The target was the ATP-dependent Clp protease adapter protein ClpS from Cyanobacterium.

Target sequence: MSTQVINKPDTKSNTKRRHDPGYKVLLHNDSYNTMEYVVQVLMETVSLSEPQAVSVMMETHQTGVGLVTTCALEHAEFYCESLKSRGLTSTIEPAE

Starting minibinder: NMSEEDFDEFLSLMQSMMEKYKERGKEGLDEEDYRRFERLLERQDDDTREFMEEVFEYMMKRFQ

The predicted pose of the binder on its target:
């Protein structure tokens, strides 16, 4: 059995990656943190405006996941780690 | 859960009220905004109304 996944050409991996497309920083819904805390942490750690932070909090509650920001990998990793250190649930994924 | 249409309206209303308060303070908020909120609440189940009221209460604390 071949483990070669590359027999399916992935041109976005090979040729379209000359510039990093960025990474989404995602916030996931949880039952432990208050709305006020979520908004506060978003403003403090990611420097969102209050309207932006409220929007992310509302989307996260409504859909289960909110888009915090899209940025370069190093910043996305930093934001994700910072959000997790403050007790929130966060992941990153390629923006593609 | 709110319908997508109701959620979009709820989000738009909250953003509009925040913007009005930022521009004109307490006097920027009017009866029509409150009526829109109440009409939207009436369409929702209990859990959704609780969420909407918590968001609204958060915002009103910011307006004091």
């Amino acid at each position: 059995m071949s483990t070669q996944v590359i027999n399916k050409p992935d041109t976005k991996s090979n040729t379209k990656r000359r510039h990093d497309p960025g990474y989404k920083v995602l916030l996931h819904n949880d039952s432990y943190n208050t709305m006020e805390y979520v908004v506060q942490v978003l403003m403090e750690t990611v420097s969102l405006s209050e309207p932006q932070a409220v929007s992310v909090m509302m989307e996260t509650h409504q859909t289960g996941v909110g888009l915090v920001t899209t940025c370069a990998l190093e910043h996305a990793e930093f934001y994700c780690e910072s959000l997790k250190s403050r007790g929130l649930t966060s992941t990153i994924e390629p923006a593609e | 859960n709110m319908s997508e249409e109701d959620f979009d309206e709820f989000l738009s209303l909250m953003q509009s009220m925040m913007e009005k308060y930022k521009e004109r303070g307490k006097e920027g908020l009017d009866e029509e905004d409150y009526r829109r909120f109440e009409r939207l609440l009436e369409r929702q189940d209990d859990d959704t109304r609780e969420f909407m009221e918590e968001v609204f209460e958060y915002m009103m604390k910011r307006f004091q």

All structures and binding effects described here were predicted by computation, and none was measured experimentally.

## Variant 1

Once M14L, Q15Y, F51R and Y58R were introduced, the binder was predicted to be far weaker than the starting design, which remained the reference. No reliable bound arrangement emerged. Binder F51 had rested against target M35, M57, M58 and H61, and binder Y58 had hydrogen-bonded to target E50. Replacing both rings with charged arginines plausibly disrupted this largely nonpolar interface.

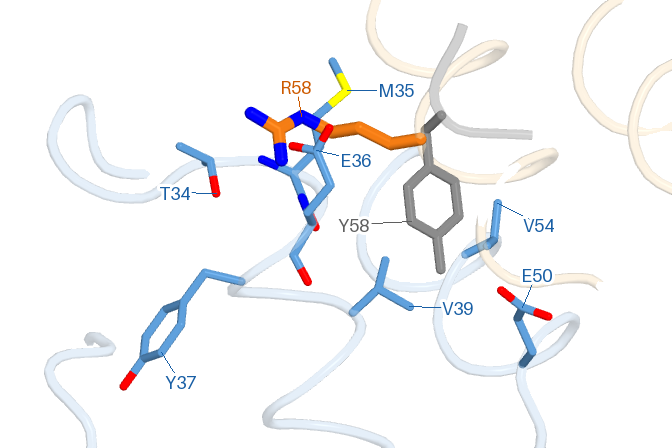
Y58R overlaid on the reference pose near target M35, E36, V39 and E50, with the old side chain gray, the new one orange and target residues blue. Only one of the repeated predictions is pictured each time, with dashes for its possible hydrogen bonds; the discussion ignores those that don't recur across predictions.

## Variant 2

For L11K, M14I, K22Q and T48G, the prediction was a probable gain in affinity, and all four swaps entered the reference. In binder helix 1, K11 and I14 both retained contact with target M58, although position 11 left target S55. Binder Q22 grazed target P51, binder M18 reached target E50, and binder G48 made no lasting contact. Lysine can pack with its stem while exposing its charge, which may suit an interface edge, but no swap was tested alone.

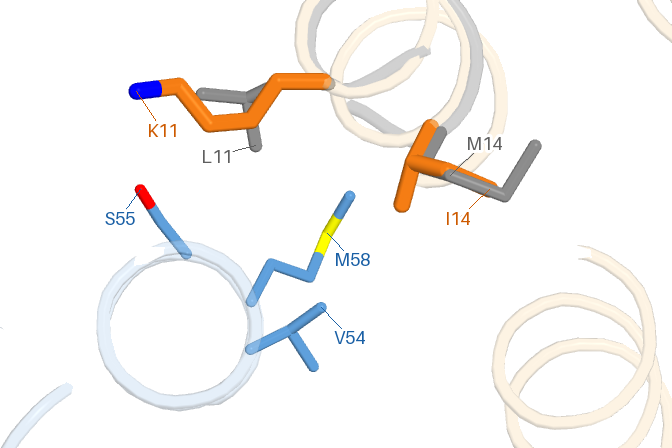
L11K and M14I beside target V54, S55 and M58.

## Variant 3

With F7L, K11G, Q15L and Y58T applied, predicted binding was greatly reduced. Binder F7 had spanned target M58, E59 and Q62, whereas leucine reached only Q62. Binder G11 and I14 also lost their packing against target M58, and binder T58 lacked the hydrogen bond to target E50. The smaller side chains probably left too much surface uncovered.

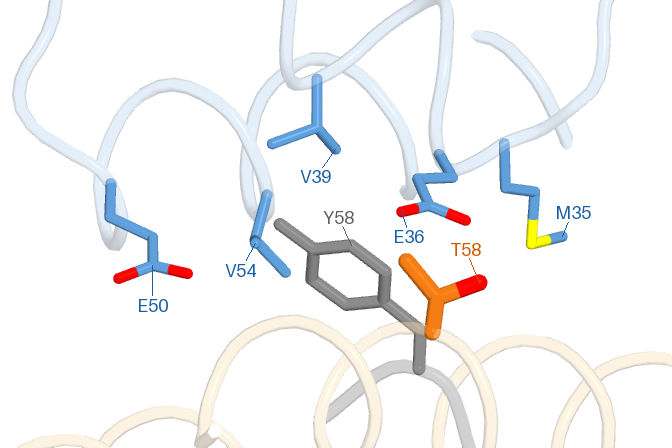
Y58T beside target M35, E36, V39, E50 and V54.

## Variant 4

Once F7Y, K11D, Y58S and R62F were introduced, the modelled binder became much weaker than the reference. Binder S58 touched only target E36. Binder F62 covered some of the vacated surface but could not replace arginine's salt bridge to target E50, and binder D11 merely brushed target S55 and M58. These losses apparently outweighed a new hydrogen bond from binder Y7 to the backbone of target E59.

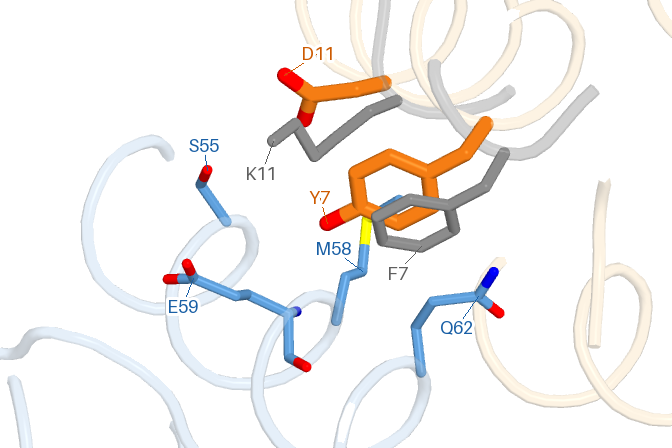
F7Y and K11D beside target S55, M58, E59 and Q62.

## Variant 5

The computed verdict on F7Y and Y58E was a large loss in affinity. The binder could not be placed with confidence, so the new contacts were unknown. Binder Y58 had touched target E36 and E50, and a glutamate there would be expected to repel both while giving up the ring's packing.

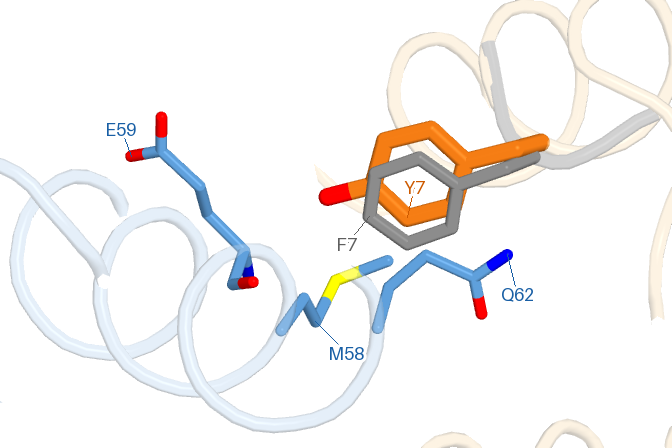
F7Y beside target M58, E59 and Q62.

## Variant 6

With F7N and I14Y applied, binding was expected to fall far below that of the reference. Binder N7 kept target Q62 but lost M58 and E59. Binder Y14 added target V54, yet binder M18 left target E50 and P51, and binder Q15 lost its hydrogen bond to the latter's backbone. The bulky ring at position 14 may have displaced helix 1.

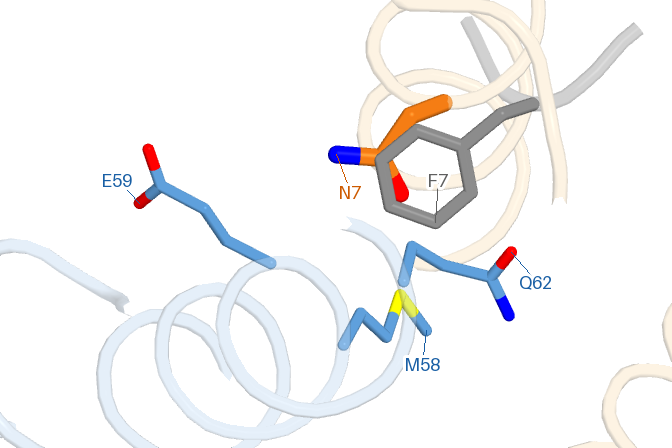
F7N beside target M58, E59 and Q62.

## Variant 7

Once F7Y and V55I were introduced, the design became a weaker binder in the prediction. Binder Y7 hydrogen-bonded to the backbone of target E59, and binder I55, in helix 3, added target M57 to valine's contacts with M35 and M58. Binder K11, however, left target M58. These mixed changes did not clearly explain the loss.

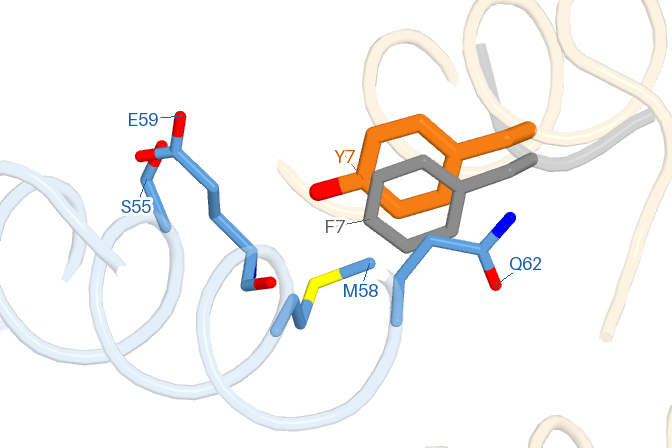
F7Y beside target S55, M58, E59 and Q62.

## Variant 8

For M2N, Q22M, F51Y and R62N, the model pointed to a steep drop in affinity. Binder N62 gave up the salt bridge to target E50, binder Y51 lost target M58, and loop position 2 lost its backbone hydrogen bond to target Q62. Closer packing of binder M22 against target P51 seemingly could not offset losses at both ends of the site.

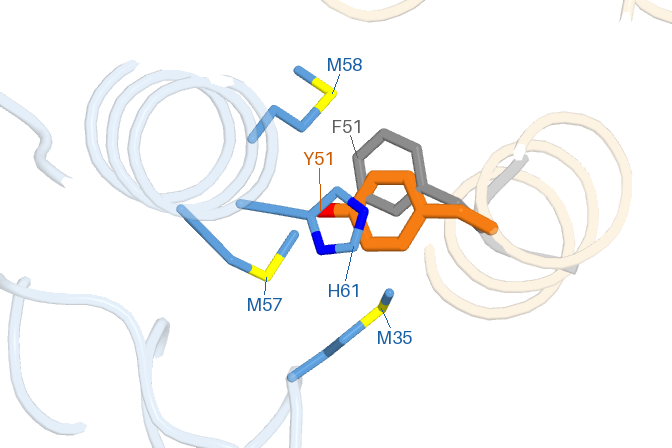
F51Y beside target M35, M57, M58 and H61.

## Variant 9

With F51Y and V55W applied, modelled binding was sharply reduced. Binder Y51 exchanged packing against target M35 and M58 for a hydrogen bond to the M58 backbone, while binder W55 gained target V54 and M57. Tryptophan may have crowded a space suited to valine, or the tyrosine hydroxyl may have fitted poorly among methionines.

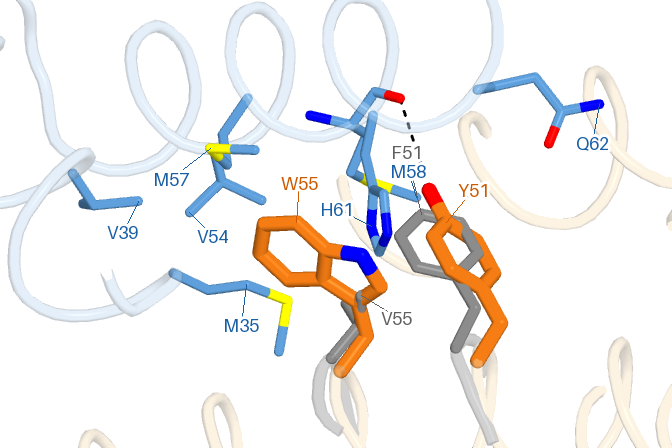
V55W and F51Y beside target M35, V54, M57, M58 and H61.

## Variant 10

Once M2T, M18H, Q22I and E54F were introduced, the binder was computed to be far weaker than the reference. Binder M18 had covered target E50, P51 and V54, but histidine retained only P51. Binder I14 and Q15 lost their contacts too. Although binder F54 gained target E36, a rigid, polar ring at position 18 may have loosened helix 1.

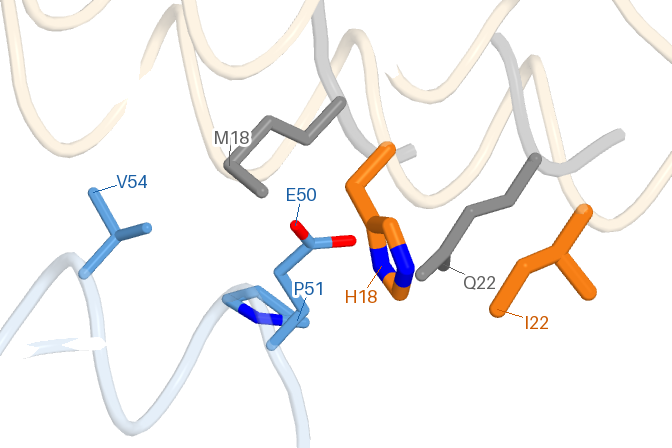
M18H and Q22I beside target E50, P51 and V54.

## Variant 11

The prediction for F7M, F10I, Q22K and Y58K was a probable large loss in affinity, with no dependable complex to inspect. Three binder rings were removed: F7 and F10 from target M58, and Y58 from target E36, V39, E50 and V54. Any attraction between lysine and those glutamates was presumably too little compensation.

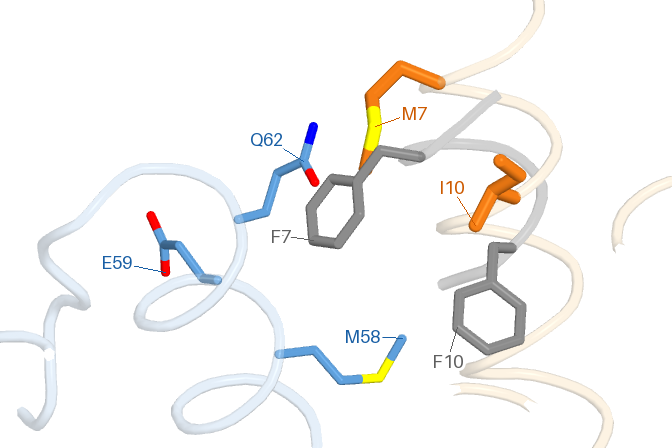
F7M and F10I overlaid on the reference pose near target M58, E59 and Q62.

## Variant 12

With F7M, F10N, I14F and E54R applied, predicted binding was severely reduced. Binder M7 shifted to target T63, binder N10 only skimmed target M58 and Q62, and binder R54 scarcely met target M35. Binder F14 still touched target M58, but binder K11 did not. The nonpolar cover over that methionine appeared to have largely opened.

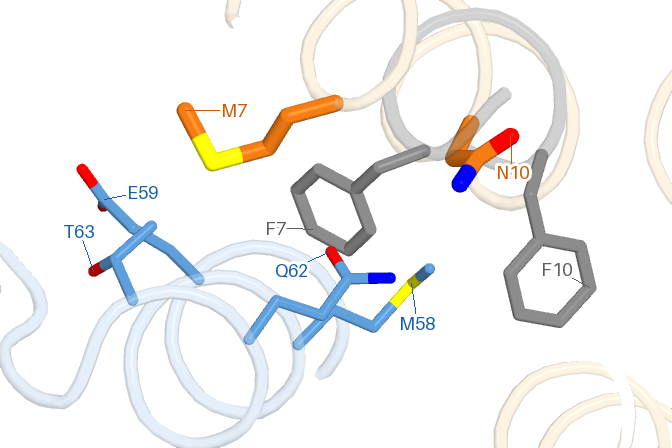
F7M and F10N beside target M58, E59, Q62 and T63.

## Variant 13

Once M2R and Y58F were introduced, the binder was expected to be weaker than the reference. Binder F58 lay against target M35, E36 and V39 but had no hydroxyl to offer target E50, and binder R2 lost the backbone hydrogen bond to target Q62. Either loss could have mattered. The decline was smaller than in variants lacking a ring at binder position 58, suggesting that the ring itself was useful.

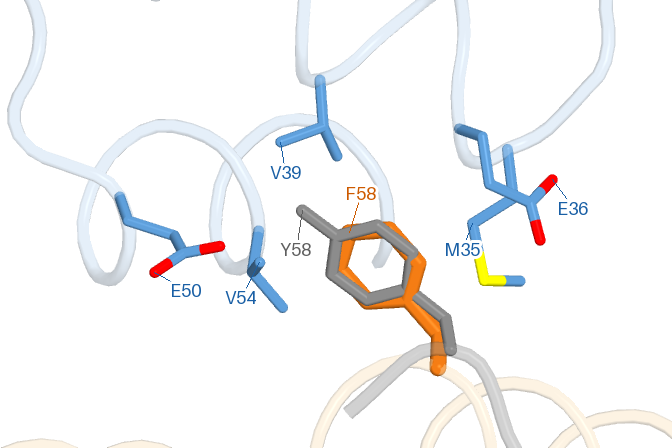
Y58F beside target M35, E36, V39, E50 and V54.

## Variant 14

For Q15V and F37Y, the model indicated a probable gain in affinity, and both swaps joined the reference. Binder V15 surrendered glutamine's hydrogen bond to the backbone of target P51 and only lightly touched P51 and S55. Meanwhile, binder K11 gained target S55, and binder E19 gained target P51. The shorter side chain may have let helix 1 settle better, although Y37, in binder helix 2 and without steady target contact, could have helped indirectly.

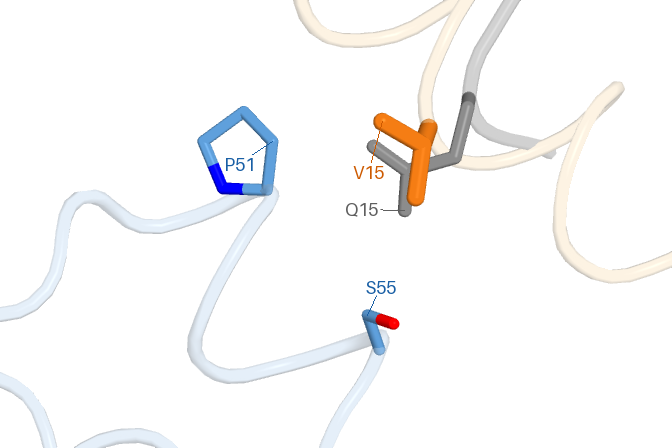
Q15V beside target P51 and S55.

## Variant 15

With S3G, F7A, Q22A and V55I applied, computed binding was reduced relative to the new reference. Binder A7 lost target M58 and E59, and binder A22 lost target P51. Binder G3, like serine, only grazed target Q62, while binder I55 again reached target M57. The packing removed by the two alanines probably outweighed that addition.

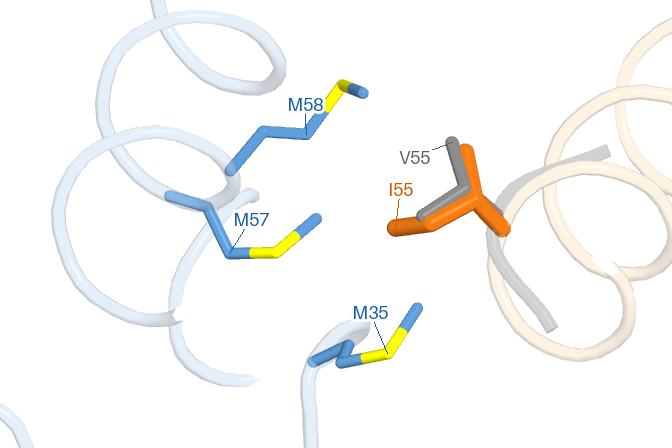
V55I beside target M35, M57 and M58.

## Variant 16

Once F7Y, F10M, E19Y and F51V were introduced, the modelled binder became far weaker. Binder M10 and Y19 kept their predecessors' partners, and binder Y7 hydrogen-bonded to the backbone of target M58 but left E59. Binder V51 retained target H61 and lost M58, suggesting that valine was too short to bridge them. The hydrogen bond from binder M2 to target Q62 also disappeared.

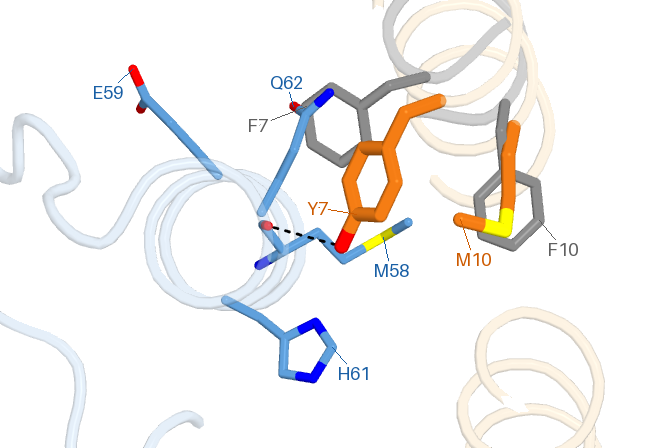
F7Y and F10M beside target M58, E59, H61 and Q62.

## Variant 17

The computed verdict on K11I, E19R, F51Y and R62Q was a probable large drop in affinity. No trustworthy pose was obtained, leaving the cause uncertain. Neutral glutamine could not reproduce the salt bridge from binder R62 to target E50, and tyrosine again added a hydroxyl where binder F51 had met target M58 and H61.

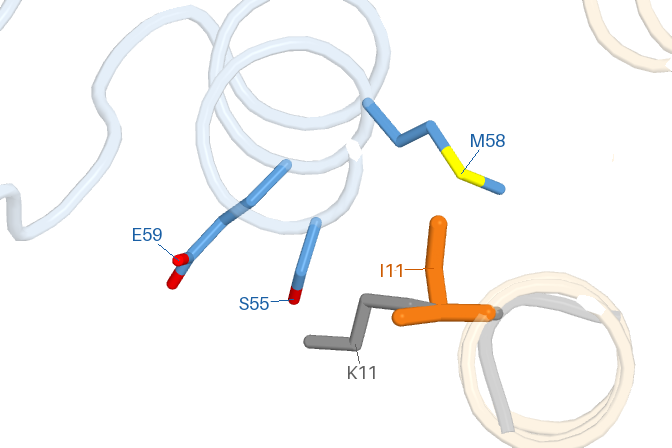
K11I overlaid on the reference pose near target S55, M58 and E59.

## The resulting design

Variant 14 was the best design overall. It carried L11K, M14I, Q15V, K22Q, F37Y and T48G, and was predicted to bind far better than the start, with a confidently modelled interface.

Final sequence: NMSEEDFDEFKSLIVSMMEKYQERGKEGLDEEDYRRYERLLERQDDDGREFMEEVFEYMMKRFQ

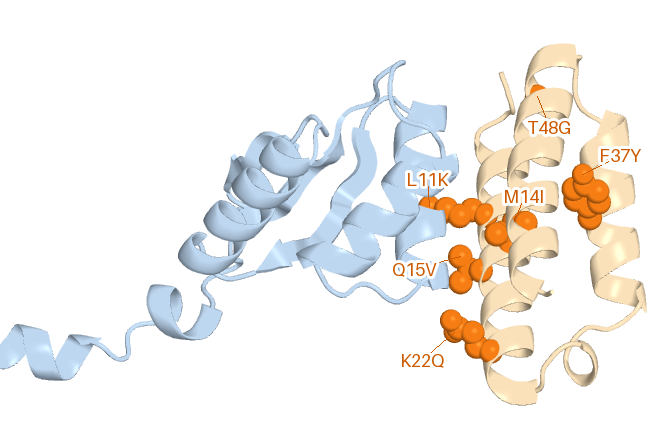
The final complex, with the target pale blue, the binder pale orange and side chains that differ from the start as orange spheres.

## What ClpS favored

The predictions favored a nonpolar enclosure around target M58, formed by binder F7, F10, I14, F51, V55 and probably the stem of K11. Binder M18 extended the packing across target E50, P51 and V54, while binder E19 and Q22 also met P51. The backbone of binder M2 held target Q62. At the acidic end of the site, the preferred pairing was binder Y58, supplying a ring and a hydrogen bond to target E50, and binder R62, supplying a salt bridge to the same glutamate.

Because swaps always came in groups, these preferences remained inferences. The predictions disfavored variants that replaced binder F7, F10, F51, Y58 or R62, put rings at binder positions 14 or 18, or enlarged binder V55. New hydrogen bonds from tyrosines at binder positions 7 or 51 never accompanied a gain, whereas the bond from binder Q15 was dispensable. Overall, they favored close, uncrowded packing around the target's methionines, with both polar links to target E50 preserved.